Residue replacements in an antibody Fv against an L7Ae-like protein

The target was the ribosome-associated L7Ae-like protein from Bacillota, or possibly one domain of it.

Target sequence: MVERLKSAKKKTVGTKQTIKAVEKGEAKVVFIARDAEKHIVAPLEKLCSERSIEVVYIDSMKQLGEICGIEVGAASAAIL

Starting Fv, with heavy (HC) and light (LC) chains each numbered sequentially: VH: QITLKESGPTLVKPTQTLTLTCTVSGFSLTRYNIHWIRQPPGKALEWLGVIWLDGDKDYNAAFMSRLTITKDNSKNQVVLTMNNMDPVDTATYYCARTFFIDDIADYWGQGTLVTVSS VL: DIQMTQSPSSLSASVGDRVTITCKASQDIYYMLAWYQQKPGKAPKLLIYDAISRETGVPDRFSGSGYGTDFTFTISSLQPEDIATYFCQQDFSYPWTFGQGTKLEIK

Predicted structure:
Amino acid sequence: MVERLKSAKKKTVGTKQTIKAVEKGEAKVVFIARDAEKHIVAPLEKLCSERSIEVVYIDSMKQLGEICGIEVGAASAAIL
Amino acid sequence: QITLKESGPTLVKPTQTLTLTCTVSGFSLTRYNIHWIRQPPGKALEWLGVIWLDGDKDYNAAFMSRLTITKDNSKNQVVLTMNNMDPVDTATYYCARTFFIDDIADYWGQGTLVTVSS
Amino acid sequence: DIQMTQSPSSLSASVGDRVTITCKASQDIYYMLAWYQQKPGKAPKLLIYDAISRETGVPDRFSGSGYGTDFTFTISSLQPEDIATYFCQQDFSYPWTFGQGTKLEIK
């Protein structure tokens, strides 16, 4: 699954954009960093559960940022 | 070191087209979205639209028929064009940036007052 | 569009007072709310983002709380330099919408 996120041409990076994509029904798989701030990612987790969206957990925000090819950590991301 | 600066005419006549340029420094337009927001005198701020790092755009439906946002990454410039100006469009116009993974407007330009009158 | 209703519209307080401003969204915006300070003739300055997070360089007397539709901005001990208009903004959906502002004055 991580390899699919790395190579995905259509993705969101960051929790706000990921929540918006799930709200629109555009997200296929959501990724969440285990060390992300709870108040930021808890709404996304709930929304994914309600919408039956697959969630994949990544060990850290640093790791998820690297997977997404950005210079900063990311709390969450999605494949669209 | 991070700056945004709005420039363009400060006075336009009704029906004319407004063109404003946001010139940025200290960051790349390939990593940040640029928003245009205006503030009529004594009133709340109004969001006009955004141009994304990849050139995609979102416009406020109230303005979209007469609003165009474009950019040139190599010139560090984002251009707002608004057709058919009316006296009610008199406002201070701001550009602001957000990092592409969130919608946090951490830096704003100083703003430019545009007056629309005969 | 999401309506942001801010209260009070104006407020007068003394130096050292605790100041509280509220903002209500017309629908659930999760944590996607920011607070700004705006002084006359100046651009808005971001103080709080994501409802509770303080922007870099913002004094710790400024804080935010809330989730969903009801949000609160607090100045724990008012200082003379805090004279300004304060307003909230939702960034959950476009168009961004802003509260009408609270004008804060010193007695």
């Amino acid at each position: 699954m991580v390899e699919r996120l790395k190579s995905a041409k259509k993705k969101t990076v960051g929790t706000k954009q990921t929540i918006k994509a799930v709200e629109k029904g555009e997200a296929k798989v959501v990724f969440i960093a285990r060390d992300a701030e709870k108040h930021i990612v808890a709404p996304l987790e709930k929304l994914c559960s309600e919408r039956s969206i697959e969630v994949v957990y990544i060990d850290s925000m640093k790791q998820l940022g690297e997977i997404c090819g950005i210079e900063v950590g990311a709390a969450s991301a999605a494949i669209l | 070191q991070i700056t945004l600066k709005e420039s363009g005419p400060t006075l336009v006549k009704p029906t004319q087209t407004l063109t404003l340029t946001c010139t940025v420094s200290g960051f790349s337009l390939t990593r940040y979205n640029i928003h245009w927001i205006r503030q009529p005198p004594g009133k709340a701020l109004e969001w006009l639209g955004v141009i994304w790092l990849d050139g995609d755009k979102d416009y406020n439906a109230a303005f979209m028929s007469r609003l165009t946002i474009t950019k040139d990454n190599s010139k560090n410039q984002v251009v707002l064009t608004m057709n058919n100006m009316d006296p009610v469009d008199t406002a201070t116009y701001y550009c602001a940036r957000t990092f592409f993974i969130d919608d946090i407007a951490d830096y704003w330009g100083q703003g430019t007052l545009v007056t629309v009158s005969s | 569009d999401i309506q942001m209703t801010q209260s009070p519209s104006s407020l007068s307080a003394s130096v050292g007072d605790r100041v509280t401003i509220t903002c209500k969204a017309s629908q659930d915006i999760y944590y996607m709310l920011a607070w700004y300070q705006q002084k006359p003739g100046k651009a808005p300055k971001l103080l709080i983002y994501d409802a509770i997070s303080r922007e870099t360089g913002v004094p710790d007397r400024f804080s935010g709380s809330g989730y969903g539709t009801d949000f609160t901005f607090t100045i724990s001990s008012l200082q003379p330099e805090d004279i300004a208009t304060y307003f909230c903004q939702q960034d959950f959906s476009y168009p961004w919408t802003f509260g009408q502002g609270t004008k804060l004055e010193i007695k």

All structures and binding effects here were computed, not measured, and would have to be confirmed by experiment.

Trial 1, LC Y31R in CDR-L1, was predicted to bind far more weakly than the starting design. LC Tyr31 had rested against target Lys16, Ile40 and Pro43, and with arginine there the Fv could not be placed reliably on the target. A ring suits the hydrocarbon surfaces of those residues, so the likely problem was exchanging it for a flexible, positive side chain beside a lysine.

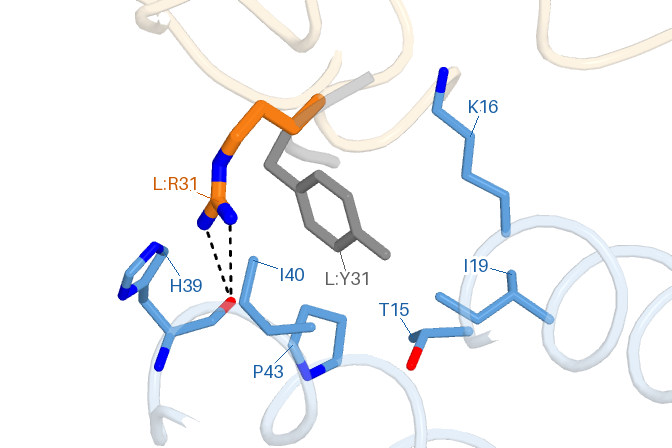
LC Y31R, with the old side chain gray, the new one orange and target residues, including Lys16, Ile40 and Pro43, blue. Only one of the repeated predictions is pictured each time, with dashes for its possible hydrogen bonds; the description keeps to bonds found in a majority of the models.

Trial 2 made HC L53G in CDR-H2, and predicted affinity stayed about level. Neither leucine nor glycine kept a contact with the target, which suggests that this side chain was dispensable. The starting design remained the running best.

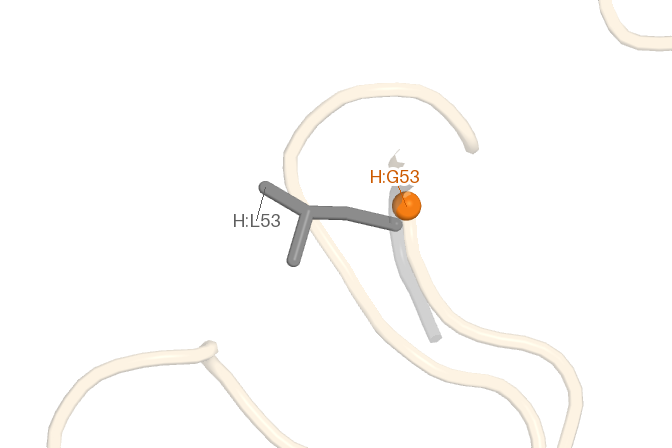
HC L53G, with no target residue close enough to draw.

HC I104L in CDR-H3, trial 3, made no appreciable difference to predicted binding and was not kept. Isoleucine had only grazed target Lys16, and its isomer leucine made no lasting contact, so there was apparently little to lose.

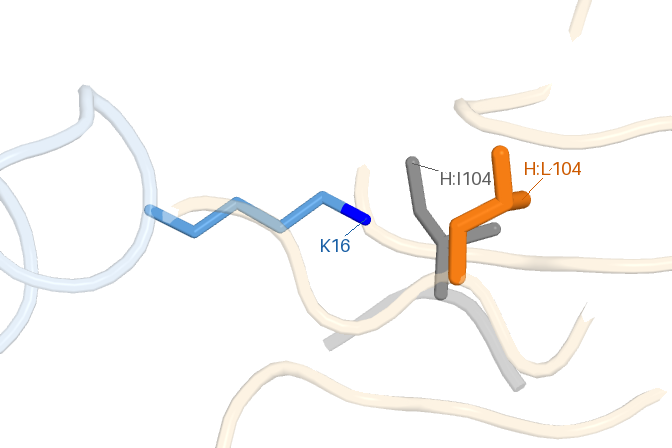
HC I104L beside target Lys16.

In trial 4, HC N33D in CDR-H1 was about equal by the score and was set aside. Neither residue engaged the target. Elsewhere, HC Asp103 lost its salt bridge to target Lys20, while LC Asp91 lost its packing against target Lys16 and a backbone hydrogen bond with Lys20. The level outcome suggests that these contacts contributed little.

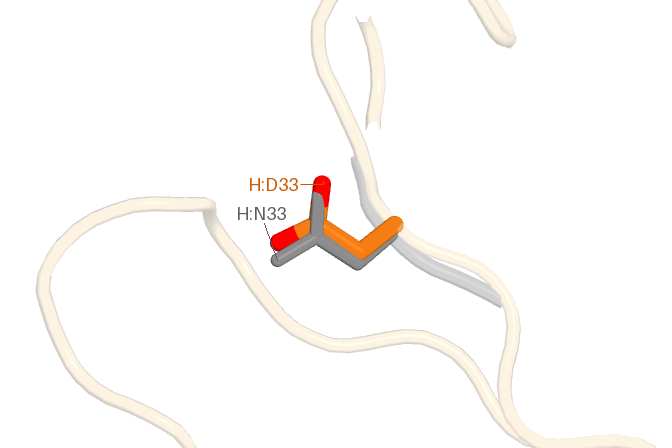
HC N33D, with the old binder laid onto the new pose and no target residue near enough to draw.

Trial 5 combined LC Y31D/D91Y, in CDR-L1 and CDR-L3, and was predicted to destabilize the complex severely. It removed the ring that met target Lys16, Ile40 and Pro43, along with the LC Asp91 carboxylate that formed a salt bridge with Lys16. No dependable binding arrangement emerged, and the pair was dropped. Either loss could have been responsible, as could the added bulk at LC position 91.

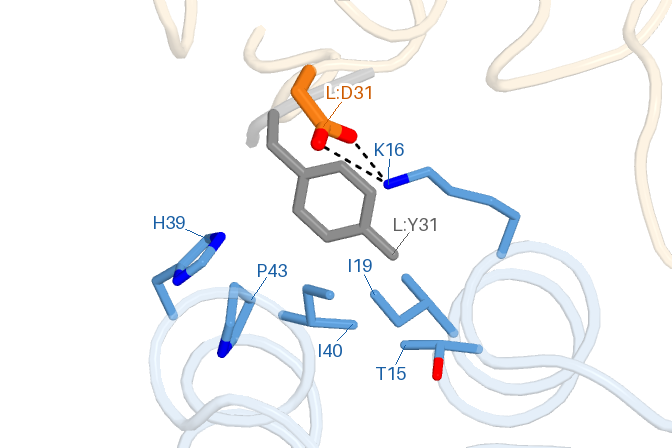
LC Y31D among target residues including Lys16, Ile40 and Pro43.

With LC D91E in trial 6, predicted binding was essentially unchanged, and the starting design stayed in place. Glutamate preserved the salt bridge to target Lys16 and the backbone hydrogen bond with Lys20, though it no longer lay against Lys16. The charge probably mattered more here than the exact length of the side chain.

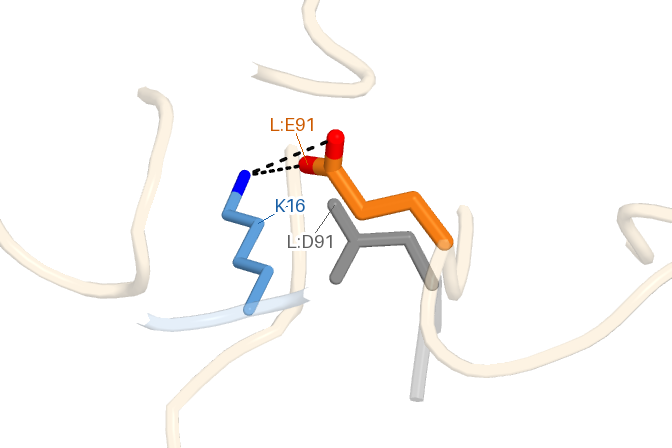
LC D91E next to target Lys16.

Trial 7, HC N33E in CDR-H1, was predicted to bind more tightly and became the running best. Like asparagine, glutamate had no consistent target contact. In CDR-H3, however, HC Asp102 gained a backbone hydrogen bond with target Lys16, and HC Asp103 lost its salt bridge to Lys20. An indirect adjustment of that loop is plausible. Attraction to the target's lysines is an incomplete explanation, since aspartate had brought the same charge without benefit.

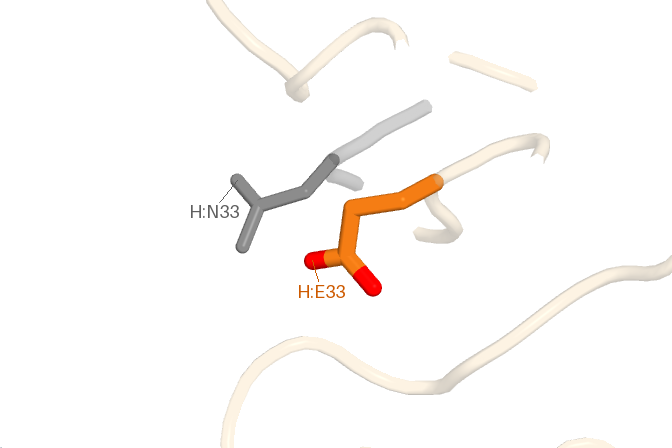
HC N33E, with no target residue within drawing range.

Trial 8 added HC A105M in CDR-H3, and predicted affinity was higher, so the replacement was carried forward. Neither alanine nor methionine held a contact with the target. The longer nonpolar side chain may have supported the loop from within the antibody, but the interface contacts did not explain the gain.

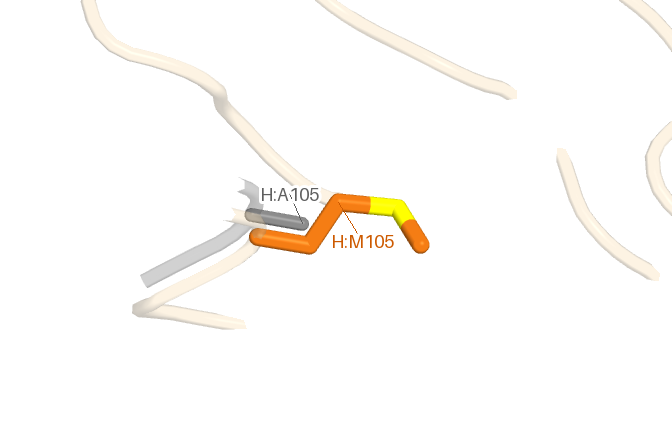
HC A105M, with no target residue close enough to show.

In trial 9, the CDR-H3 pair HC F100W/I101L was predicted to weaken binding greatly and was discarded. Tryptophan lay against target Ile70 as phenylalanine had, and leucine reached Ile70 and Val72 as well as the Val13 that isoleucine had touched. HC Asp103 and LC Asp91 also regained their links to target Lys20. However, HC Phe99 lost its packing with target Val72, and the backbone hydrogen bonds joining HC Asp102 to target Lys16 and LC Asp50 to target His39 disappeared. The larger ring, the altered branching or both may have unseated the loop, at a cost the new contacts could not repay.

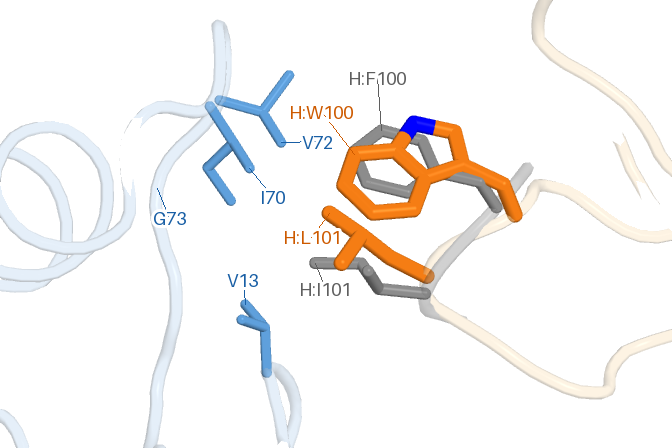
HC F100W/I101L with target Val13, Ile70, Val72 and Gly73.

Trial 10, LC Y31F/F92Y in CDR-L1 and CDR-L3, was predicted to strengthen binding and became the running best. LC Tyr31 had by then been touching target Lys16 and Ile40, whereas phenylalanine also met Thr15, Ile19 and Pro43. LC Tyr92 retained the packing and backbone hydrogen bond that Phe92 had made with target Lys20, and added both packing and a hydrogen bond with Glu23. Removing a hydroxyl plausibly let one ring settle into a largely nonpolar patch, while adding one gave the other ring a donor for a carboxylate. Neither replacement was tried alone, so the credit could not be divided.

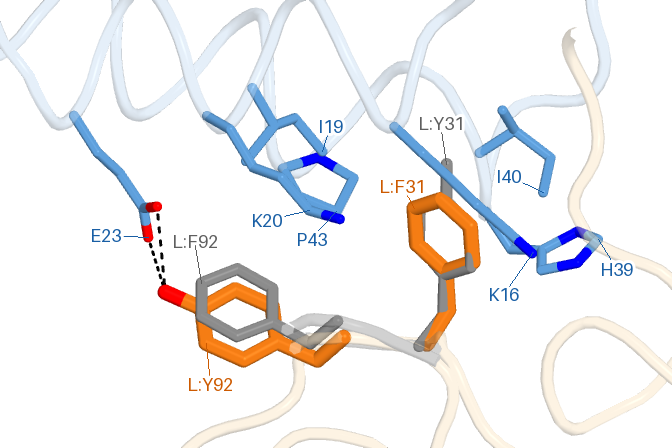
LC Y31F/F92Y with target residues including Lys16, Ile19, Lys20, Glu23 and Ile40.

Trial 11 repeated HC I104L in this newer background, and the result was comparable by the score. This time isoleucine had no persistent contact and leucine just brushed target Lys16. The position again seemed peripheral, and isoleucine stayed.

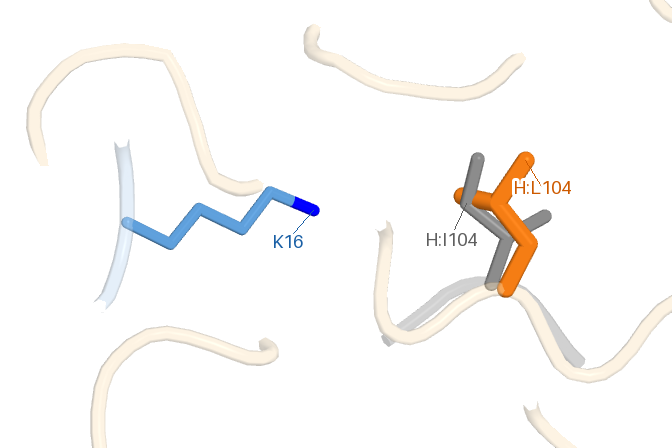
HC I104L near target Lys16.

Trial 12 paired HC E33D in CDR-H1 with LC Y94L in CDR-L3, and predicted affinity hardly moved, so neither was kept. Both positions lacked stable target contacts before and after. Given the earlier advantage of glutamate, shortening it might have been expected to cost something. The changed background or the accompanying leucine could have masked that, but the contacts offered no answer.

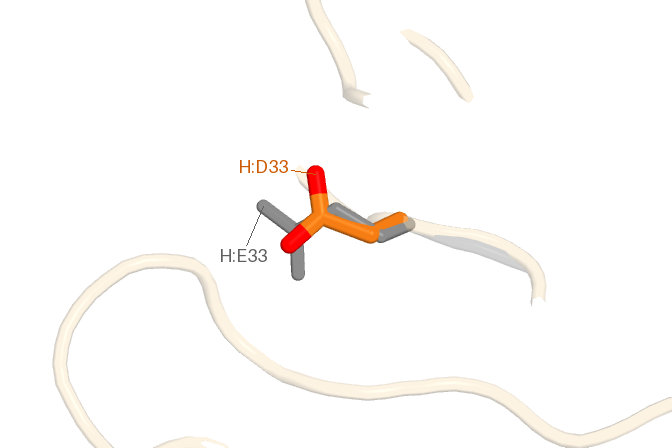
HC E33D, with no target residue near enough to appear.

HC W52E/L53G in CDR-H2, trial 13, was predicted to stabilize the complex, and the pair was carried forward. HC Trp52 had leaned on target Gln17 in the starting design, but by this stage neither position touched the target consistently, before or after replacement. The neutral result for HC L53G alone points toward W52E, perhaps through longer-range attraction to the lysine-rich site. That earlier trial used a different background, though, and glycine might also have helped the loop accommodate glutamate.

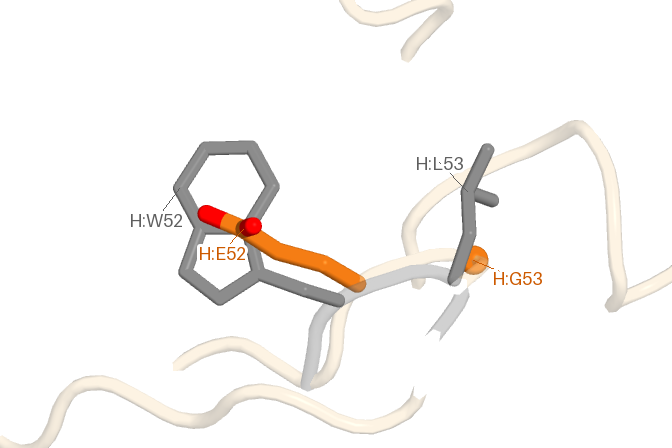
HC W52E/L53G, with no target residue close enough to draw.

Trial 14 introduced LC M32Y in CDR-L1, which was far inferior by the score and was rejected. Methionine had fitted against target Lys16 and Ile19, while the tyrosine variant had no trustworthy placement on the target. A slender, flexible side chain can follow the surface of a helix, and a rigid ring was probably too bulky for that space.

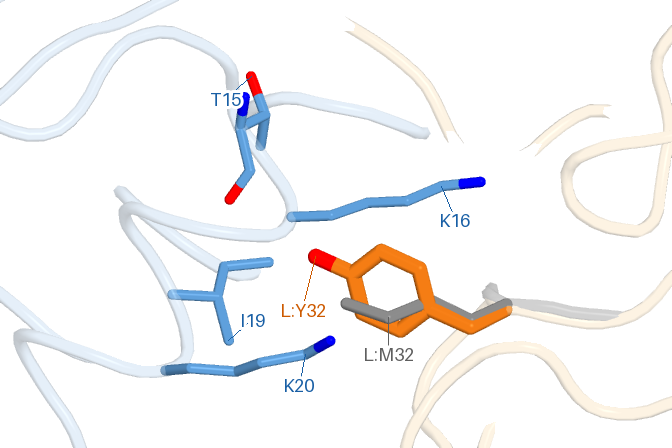
LC M32Y, laid onto the earlier design's pose, with target Thr15, Lys16, Ile19 and Lys20.

For trial 15, LC F31N/D50Y in CDR-L1 and CDR-L2, predicted affinity was much lower, and the running best was retained. Asparagine traded the broad packing of LC Phe31 for a hydrogen bond to the backbone of target His39. Tyrosine still touched target Ile40, but lacked the salt bridge to Lys16 and the backbone hydrogen bond with His39 that LC Asp50 had made. Elsewhere, HC Asp103 gained packing and a salt bridge with target Lys16, and LC Ser53 gained a hydrogen bond to His39. Meanwhile HC Ile101, HC Asp102 and LC Tyr30 lost their contacts with target Ala74, Lys16 and Leu47, respectively. The new polar contacts apparently could not make up for losing a ring and a carboxylate together, though the share of each replacement remained unknown.

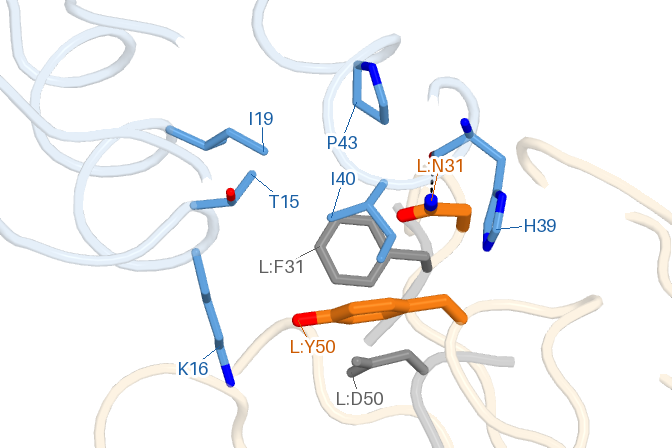
LC F31N/D50Y with target residues including Lys16, His39, Ile40 and Pro43.

The overall best was the design from trial 13, carrying HC N33E/W52E/L53G/A105M and LC Y31F/F92Y. It was predicted to bind far more tightly than the starting design, and its interface was modelled with confidence.

Final sequences: VH: QITLKESGPTLVKPTQTLTLTCTVSGFSLTRYEIHWIRQPPGKALEWLGVIEGDGDKDYNAAFMSRLTITKDNSKNQVVLTMNNMDPVDTATYYCARTFFIDDIMDYWGQGTLVTVSS VL: DIQMTQSPSSLSASVGDRVTITCKASQDIYFMLAWYQQKPGKAPKLLIYDAISRETGVPDRFSGSGYGTDFTFTISSLQPEDIATYFCQQDYSYPWTFGQGTKLEIK

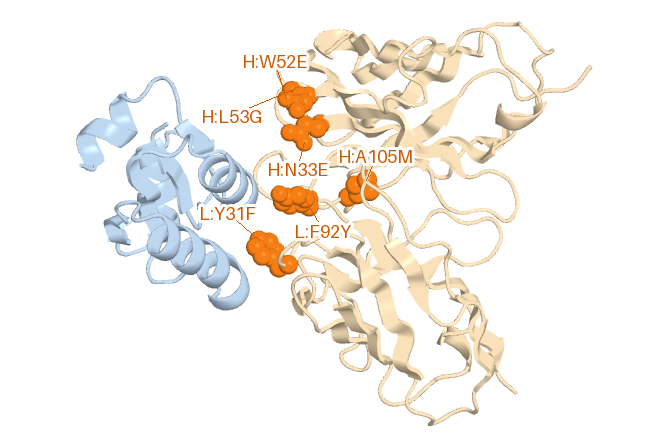
The whole final complex, with the target pale blue, the binder pale orange and side chains that differ from the start as orange spheres.

Against this target, the predictions favored surrounding Lys16 with acids for its charged tip and nonpolar groups for its stem. LC Asp50 and Asp91 supplied the salt bridges, with glutamate tolerated at 91, and HC Asp102 added a backbone hydrogen bond. An aromatic ring at LC position 31 covered the patch around target Ile19, Ile40 and Pro43, next to the flexible LC Met32. LC Tyr30 and Tyr92 offered hydrogen bonds to target Glu23. Toward the target's loops, the hydrophobic HC Phe99 met Val72 and HC Ile101 met Val13, Gly14 and Ala74, while HC Arg31, never varied, paired with Glu71.

Outside the contact surface, the favored design had glutamates at HC positions 33 and 52, glycine at 53 and methionine at 105, for reasons that remained uncertain. The predictions argued against arginine at LC position 31 and tyrosine at LC position 32. On the evidence of paired replacements only, they also argued against putting a small polar residue at LC position 31 while exchanging either LC acid at Lys16 for tyrosine, and against reshaping HC Phe100 and Ile101 together, even when that brought new contacts.